# Designing a nanobody against a STAS-like domain

An isoleucine on a strand of the target offers a binder two things at once: a backbone to hydrogen-bond with and a hydrophobic side chain to rest against. The target is a STAS-like domain-containing protein from the Patescibacteria group, and the binder is a nanobody. All structures and binding changes here are computed predictions, not experimental observations.

Target sequence: MIIQMSKFNTVLNGRPTAREAFLRLQQIINGSVEKEDITLDFMNVEVLTPSYADELLRALEGKYGSDKIKIINTSQAVLATIQAVK

Starting nanobody: QVQLQESGGGLVQAGGSLRLSCAASGRTYSIVQIGWFRQAPGKEREFVAAVNWSRGSTYYADSVKGRFTISRDNAKNTVFLQMNSLKPEDTAVYYCAGSTWFFDPDLAEAYIYWGKGTQVTVSS

Structure prediction before any mutation:
């Protein structure tokens, strides 16, 4: 399944906002088949802060496994932020 | 934090086979995906193959499908590229690369750990 992150906001910042996004994502994911990848589409995301990325991606990794989390359409800045989480 | 070292390159006749190895050391548990890329002189670096570390899912460039096989030995932190039916156009420096998240397997920018490369030369 593909999740458009810009639908949450084009500026993704703050741990409380990331926790809200995680809860929303869990609702979306509940009906998916067990083997389906969770694709996070960052098209039109202008800003992703380290705090938001750390909170959201660690929660998704912990719940579903990092091998299920696919990341697409990042800017170079967003890509660098995501790589820094680990 | 992760070091990647390729080995197994060399000179081989067309139609021959080589097996490349990529040994990973350091913080290897953080790696999600290992890929092979190659670059011939005067050409852009191109994707060859990748494997997802935990699921074992494999990905291949169309130019190598059916001839190359990527595999991993988790116990030895090693990835292999078996190259069969080699052609002169396979001549290149082959690089092993590692990523800590699952990006598109052919997106070289997403791989943050790179080996120094190993030369493969296929003569006619």
């Amino acid at each position: 399944m593909i999740i458009q992150m810009s639908k949450f906001n084009t500026v993704l910042n703050g741990r409380p906002t990331a926790r809200e996004a995680f809860l929303r994502l869990q609702q979306i994911i509940n009906g998916s088949v067990e083997k389906e990848d969770i694709t996070l589409d960052f098209m039109n995301v202008e800003v992703l802060t380290p705090s938001y990325a750390d909170e959201l991606l660690r929660a998704l990794e912990g719940k579903y496994g990092s091998d299920k989390i696919k990341i697409i359409n990042t800017s170079q800045a967003v890509l660098a932020t995501i790589q820094a989480v680990k | 934090q992760v070091q990647l070292q390729e080995s197994g390159g060399g000179l081989v006749q067309a139609g021959g086979s080589l097996r490349l190895s990529c040994a990973a050391s350091g913080r290897t548990y953080s790696i999600v995906q290992i890929g092979w890329f190659r670059q011939a002189p005067g050409k852009e670096r191109e994707f060859v193959a990748a494997v997802n570390w935990s699921r074992g899912s494999t990905y291949y460039a169309d130019s190598v499908k059916g001839r190359f096989t990527i595999s991993r030995d988790n116990a030895k932190n090693t990835v292999f590229l078996q190259m069969n039916s080699l052609k002169p156009e396979d001549t290149a420096v082959y690089y092993c690369a590692g990523s800590t998240w699952f990006f598109d397997p052919d997106l070289a920018e997403a791989y943050i750990y790179w080996g120094k490369g190993t030369q493969v030369t296929v003569s006619s």

Numbering is sequential along each chain. The isoleucine is the target's Ile71, and at the start it touches Trp101, Phe102 and Phe103 in the nanobody's CDR3 loop. CDR3 also reaches the target's helical stretch from Leu79 to Gln83, while CDR2 meets the target's Asp67. Each step makes replacements in the parent, the best design so far, and is compared with it.

## 1. What happens with T100E and E109G, both in CDR3?

Prediction: The pair ranks lower, and the parent stays. Like the threonine before it, Glu100 lies against the target's Lys86 and makes a backbone hydrogen bond to it, but the new charge yields no salt bridge. Glu109 only grazes the target's Gln76, Leu79 and Gln83, whereas Gly109 hydrogen-bonds to Gln83 through its backbone. The binder's Trp101 loses its hydrogen bond to the backbone of the target's Ile82, which may outweigh that gain.

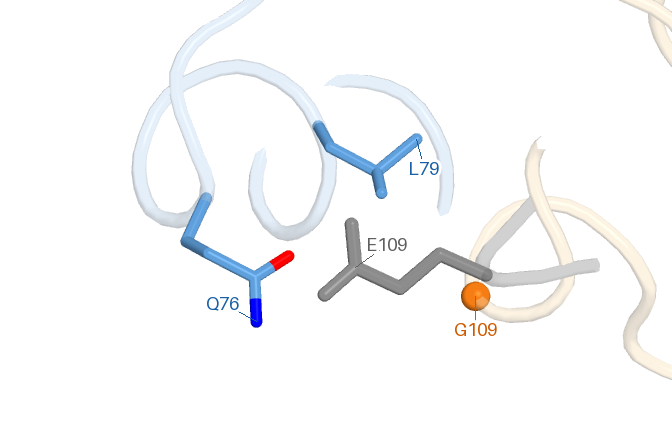
E109G near the target's Gln76 and Leu79, with the old side chain gray, the new one orange and target residues blue. Throughout, dashed lines are the polar contacts of just the one model drawn; some don't hold up in repeat predictions, and the text doesn't count them.

## 2. How does S54L in CDR2 fare alongside A110P in CDR3?

Prediction: Together they are predicted to impair binding and are dropped. In the parent, Ser54 hydrogen-bonds to the target's Asp67, and the backbone of Ala110 to its Gln83. The variant cannot be placed reliably on the target. Leucine lacks a hydroxyl and proline lacks a backbone NH, so either could be responsible.

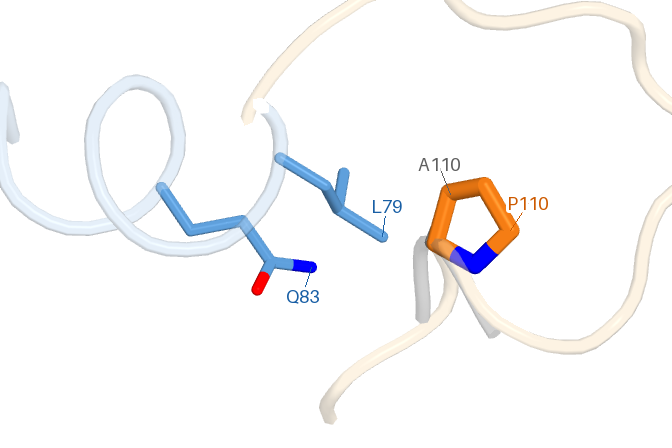
A110P beside the target's Leu79 and Gln83.

## 3. What follows from enlarging two CDR3 side chains with F103W and A110V?

Prediction: The design ranks far lower and is set aside. The parent's Phe103 nestles among the target's Ile71, Leu79, Ile82 and Gln83, with Ala110 bonded to Gln83 nearby. No dependable bound arrangement emerges for the variant. Crowding is plausible, though this pair cannot show where.

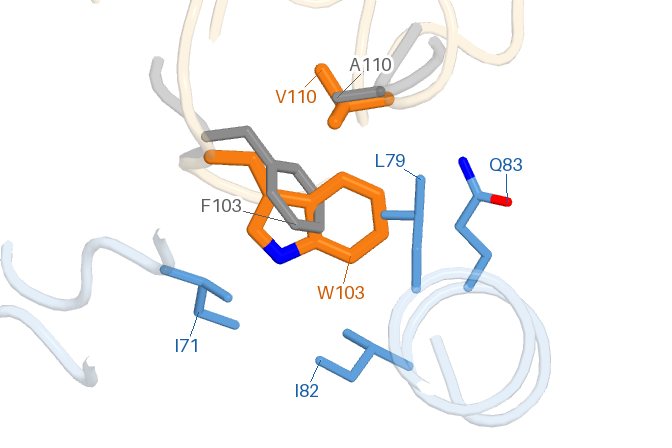
F103W and A110V with the target's Ile71, Leu79, Ile82 and Gln83.

## 4. What does F103W do by itself?

Prediction: It is predicted to be severely damaging, so Phe103 stays. Again the complex is too uncertain to describe, and the tryptophan alone is enough to cause this. Its double ring probably does not fit the largely hydrophobic space between strand and helix that phenylalanine occupies.

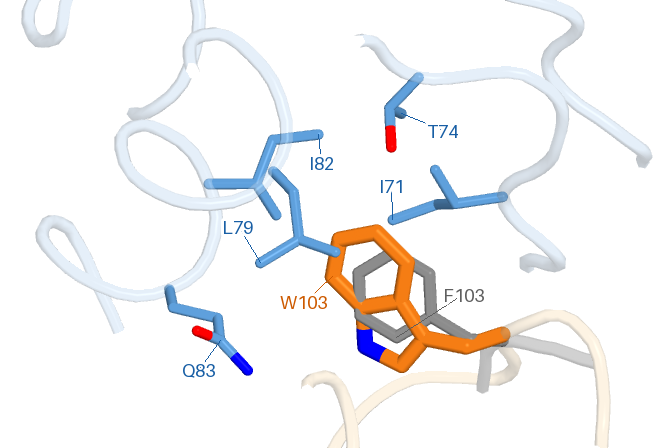
F103W among the target's Ile71, Thr74, Leu79, Ile82 and Gln83.

## 5. What is the effect of L107F, further along CDR3?

Prediction: It is predicted to improve binding and joins the parent. Leu107 has no lasting contact with the target, but Phe107 rests on the target's Leu79. The longer, flat side chain seems to cover hydrophobic surface that leucine misses, and this apparently outweighs the loss of the binder's Phe103 contact with the target's Gln83.

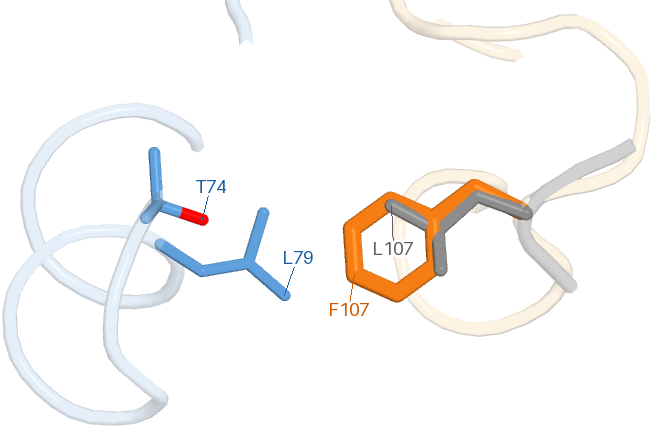
L107F near the target's Thr74 and Leu79.

## 6. How do S54R in CDR2 and A110G in CDR3 compare with the parent?

Prediction: They rank higher, and both are carried forward. Position 54 trades its hydrogen bond to the target's Asp67 for a faint touch on Ser66 and Asp67, while Gly110 keeps the backbone bond to Gln83.

Other contacts shift. The binder's Trp101 leaves the target's Glu61 and gains Val85, Phe102 gains Ile69, and Phe103 recovers Gln83. The binder's Arg55 also moves clear of the like-charged Lys68 on the target. Glycine may let CDR3 settle more closely, but neither replacement can be credited alone.

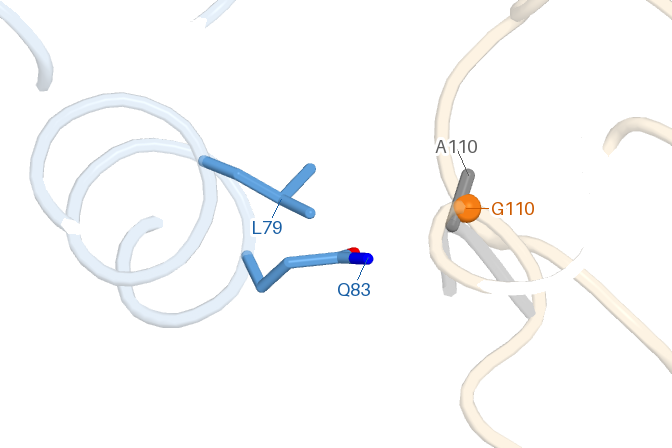
A110G beside the target's Leu79 and Gln83.

## 7. What comes of reversing a CDR2 charge with R55D?

Prediction: The reversal is predicted to impair binding greatly and is discarded. In the parent, Arg55 forms a salt bridge with the target's Asp37, lies along Asp67 and hydrogen-bonds to that residue's backbone. Asp55 keeps none of this, probably being too short and repelled by both aspartates. The binder's Phe102 also loses the target's Ile69, and a new contact between the binder's Val32 and the target's Ser66 does not compensate.

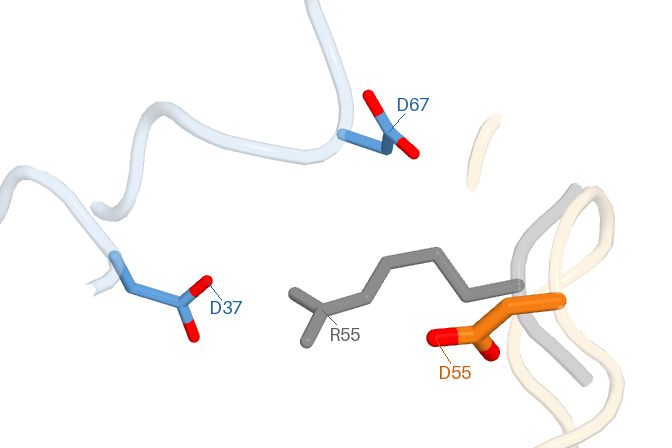
R55D facing the target's Asp37 and Asp67.

## 8. Where do the CDR3 replacements T100V and D104E leave the design?

Prediction: It ranks lower, leaving the parent unchanged. Val100 preserves threonine's contacts with the target's Lys86. Glu104 keeps aspartate's salt bridge to the target's Lys70 and adds packing against it, while the binder's Trp101 loses the target's Val85. The longer acid may nudge the loop, but the contacts offer no clear explanation.

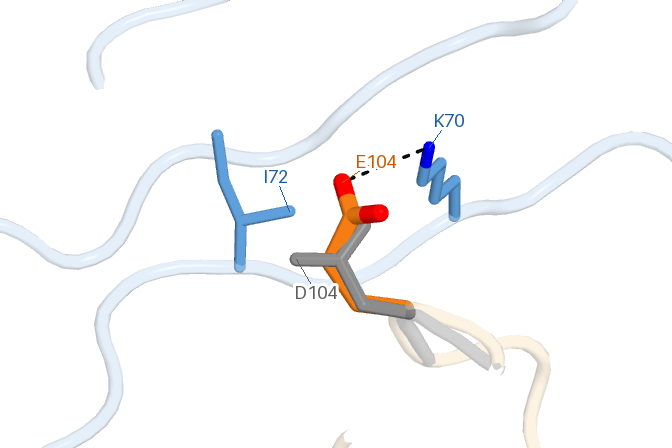
D104E near the target's Lys70 and Ile72.

## 9. What results from N52K in CDR2 with F107S in CDR3?

Prediction: The combination is predicted to be highly damaging and is not kept. Asn52 only brushes the target's Asp67, whereas Lys52 forms a salt bridge with Asp37, and the binder's Trp101 regains the target's Glu61. However, small, polar Ser107 gives up the ring's hold on the target's Leu79. Given step 5, that loss is the likelier cause.

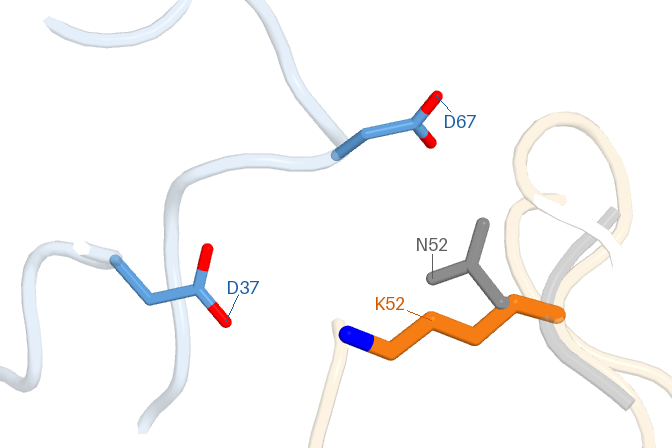
N52K near the target's Asp37 and Asp67.

## 10. What if neighboring CDR3 rings are replaced through F102Q and F103H?

Prediction: The design ranks far below the parent, which is retained. Phe102 normally lies over the target's Ile69 and Lys70 and pairs backbone to backbone with Ile71, while Phe103 touches Ile71, Leu79 and Gln83. With both made polar, no trustworthy placement is found. Lost hydrophobic packing is a reasonable explanation, though the two effects cannot be separated.

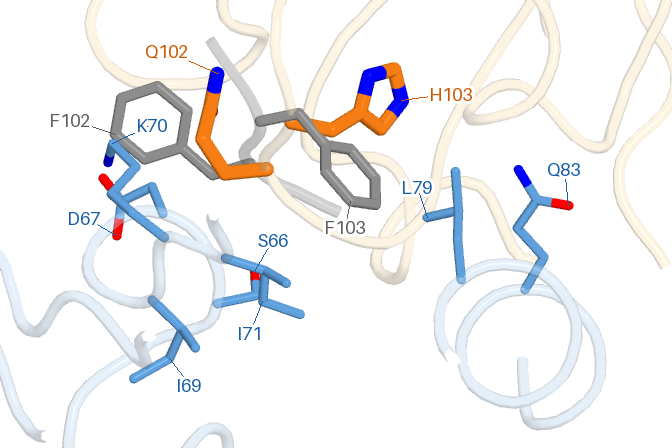
F102Q and F103H with the target's Ser66, Asp67, Ile69, Lys70, Ile71, Leu79 and Gln83.

## 11. How does Q33T in CDR1 perform with T100V in CDR3?

Prediction: The pair is predicted to be advantageous and enters the parent. Neither glutamine nor threonine at 33 steadily touches the target. Val100 swaps a hydroxyl for a methyl and keeps the same contacts with the target's Lys86. The binder's Trp101 gains the target's Gln83, and Phe102 gains Asp67, suggesting an indirect adjustment of the loop. T100V also appears in the lower-ranked step 8, so its own contribution is uncertain.

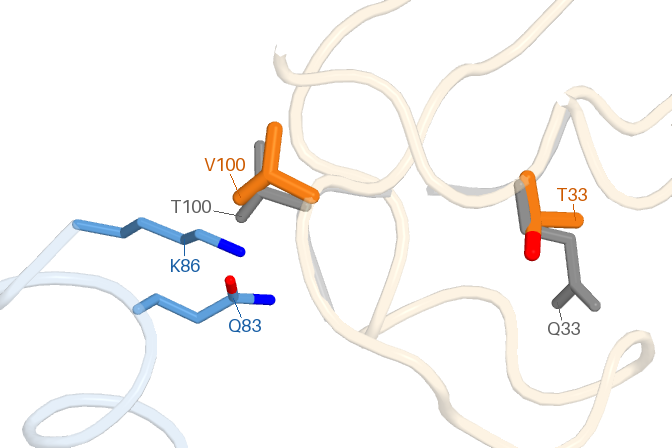
T100V and Q33T, shown with the target's Gln83 and Lys86.

## 12. What do W53L in CDR2 and D104E in CDR3 bring?

Prediction: They are predicted to impair binding, and neither is adopted. Position 53 has no persistent target contact before or after. Glu104 again keeps the salt bridge and packs against the target's Lys70, but the contacts that the binder's Trp101 and Phe102 gained in step 11 vanish. Both designs containing D104E rank lower, which hints that the shorter acid fits better without isolating its effect.

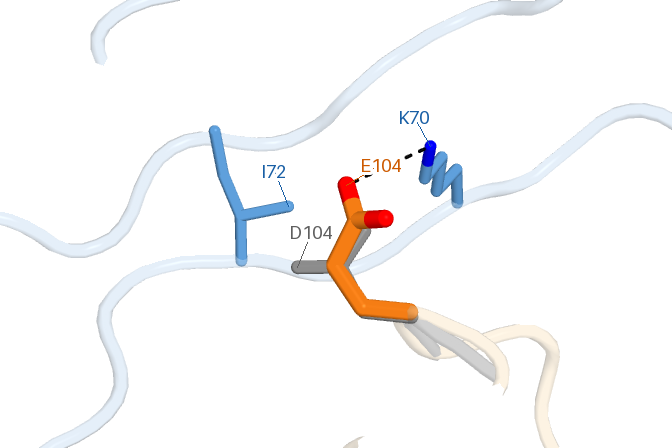
D104E with the target's Lys70 and Ile72.

## 13. What is the outcome of V100T and F107N in CDR3?

Prediction: This variant ranks much lower, so Val100 and Phe107 remain. Threonine keeps valine's contacts with the target's Lys86, but Asn107 scarcely reaches the target's Leu79. The binder's Phe103 picks up the target's Ile82, while Trp101 loses Gln83 and Phe102 loses Asp67. As in step 9, a polar residue at 107 is the main suspect.

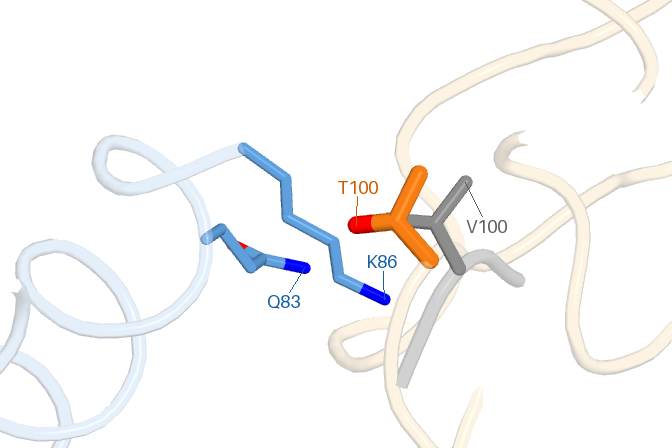
V100T near the target's Gln83 and Lys86.

## 14. How does an aromatic ring in CDR2, R55Y, change things?

Prediction: It is predicted to be damaging, and arginine stays. Tyr55 only skims the target's Asp67 and Lys68, giving up the salt bridge to Asp37 and the hydrogen bond to the Asp67 backbone. The parent's Arg55 is again close to the positive Lys68, yet its attraction to the acidic residues appears to matter more.

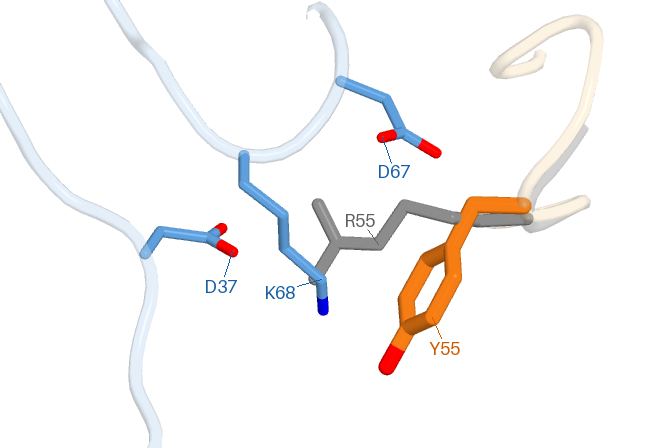
R55Y near the target's Asp37, Asp67 and Lys68.

## 15. What does the smaller side chain of F103L do in CDR3?

Prediction: The replacement ranks lower and is left behind. Leu103 still touches the target's Ile71 but loses Leu79 and Gln83. Being hydrophobic is apparently not enough: leucine seems too small to span strand and helix, just as tryptophan seems too large.

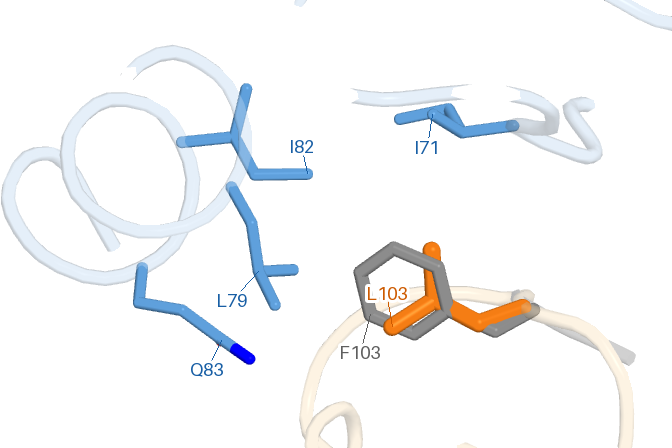
F103L among the target's Ile71, Leu79, Ile82 and Gln83.

## 16. How does the design respond to V32I in CDR1 and W101D in CDR3?

Prediction: The pair is predicted to impair binding severely and is dropped. Val32 makes only glancing contact with the target's Ser66. Trp101, by contrast, sits against the target's Leu57, Ile71, Ile82, Gln83 and Lys86 and hydrogen-bonds to the Ile82 backbone. The variant has no convincing bound position, most likely because a small, charged aspartate cannot fill that hydrophobic space.

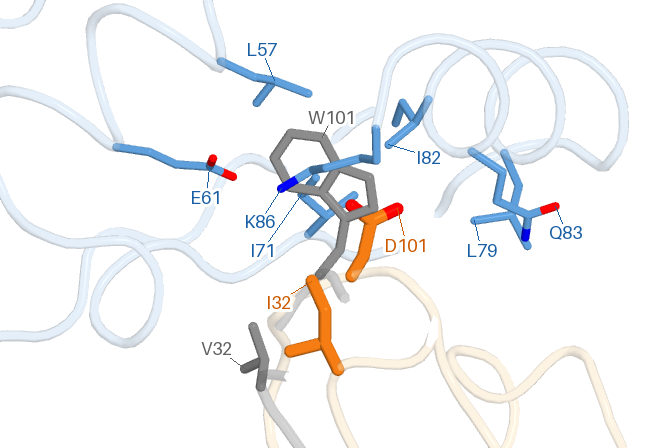
W101D and V32I with the target's Leu57, Glu61, Ile71, Leu79, Ile82, Gln83 and Lys86.

## 17. What happens when R55G in CDR2 accompanies F102W in CDR3?

Prediction: The design ranks lower, and the parent stands. Trp102 keeps phenylalanine's contacts, including the backbone pairing with the target's Ile71, and extends to Asp37 and Lys68. Gly55, however, loses all of arginine's interactions with the target. The wider ring may not make up for the missing salt bridge, though F102W alone is untested.

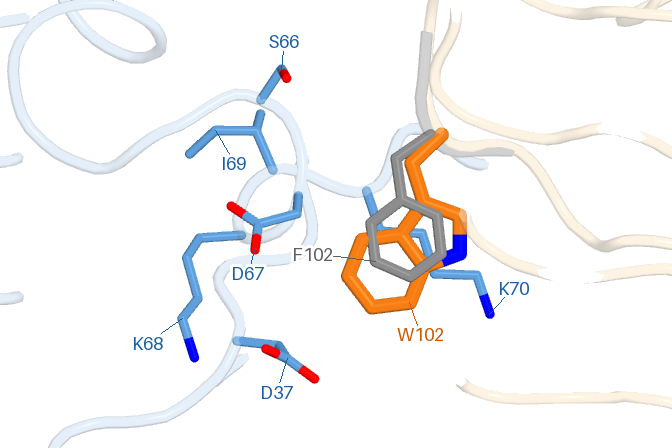
F102W with the target's Asp37, Ser66, Asp67, Lys68, Ile69 and Lys70.

## What does this target want from a binder?

The best design comes from step 11 and carries Q33T, S54R, T100V, L107F and A110G. It ranks far above the start, and its interface is predicted with confidence.

Final nanobody: QVQLQESGGGLVQAGGSLRLSCAASGRTYSIVTIGWFRQAPGKEREFVAAVNWRRGSTYYADSVKGRFTISRDNAKNTVFLQMNSLKPEDTAVYYCAGSVWFFDPDFAEGYIYWGKGTQVTVSS

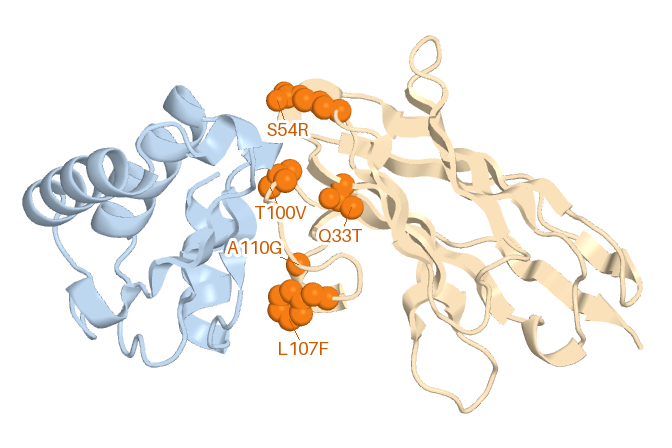
The final complex, with the target pale blue, the binder pale orange and side chains that differ from the start as orange spheres.

The predictions favor an aromatic core in CDR3. The binder's Trp101 lies against the target's Leu57, Ile71 and Ile82, and Phe102 runs along the strand, pairing with the Ile71 backbone. Phe103 spans the target's Ile71 and Leu79, and Phe107 adds cover on Leu79. Single replacements give the clearest support to phenylalanine at 103 and 107.

Around this core, the predictions favor a long, positive side chain at binder position 55 for the target's Asp37 and Asp67, and an acid at 104, probably aspartate, for its Lys70. The binder's Val100 holds the target's Lys86, while the backbones of Glu109 and Gly110 and the side chain of Ile112 meet Gln83. A small residue at 110 seems suitable, although it is never changed alone.

The predictions argue against resizing Phe103 or replacing Arg55 and, from paired replacements, against polar side chains in place of the CDR3 rings. An added contact or salt bridge does not reliably raise the ranking when existing interactions are lost with it.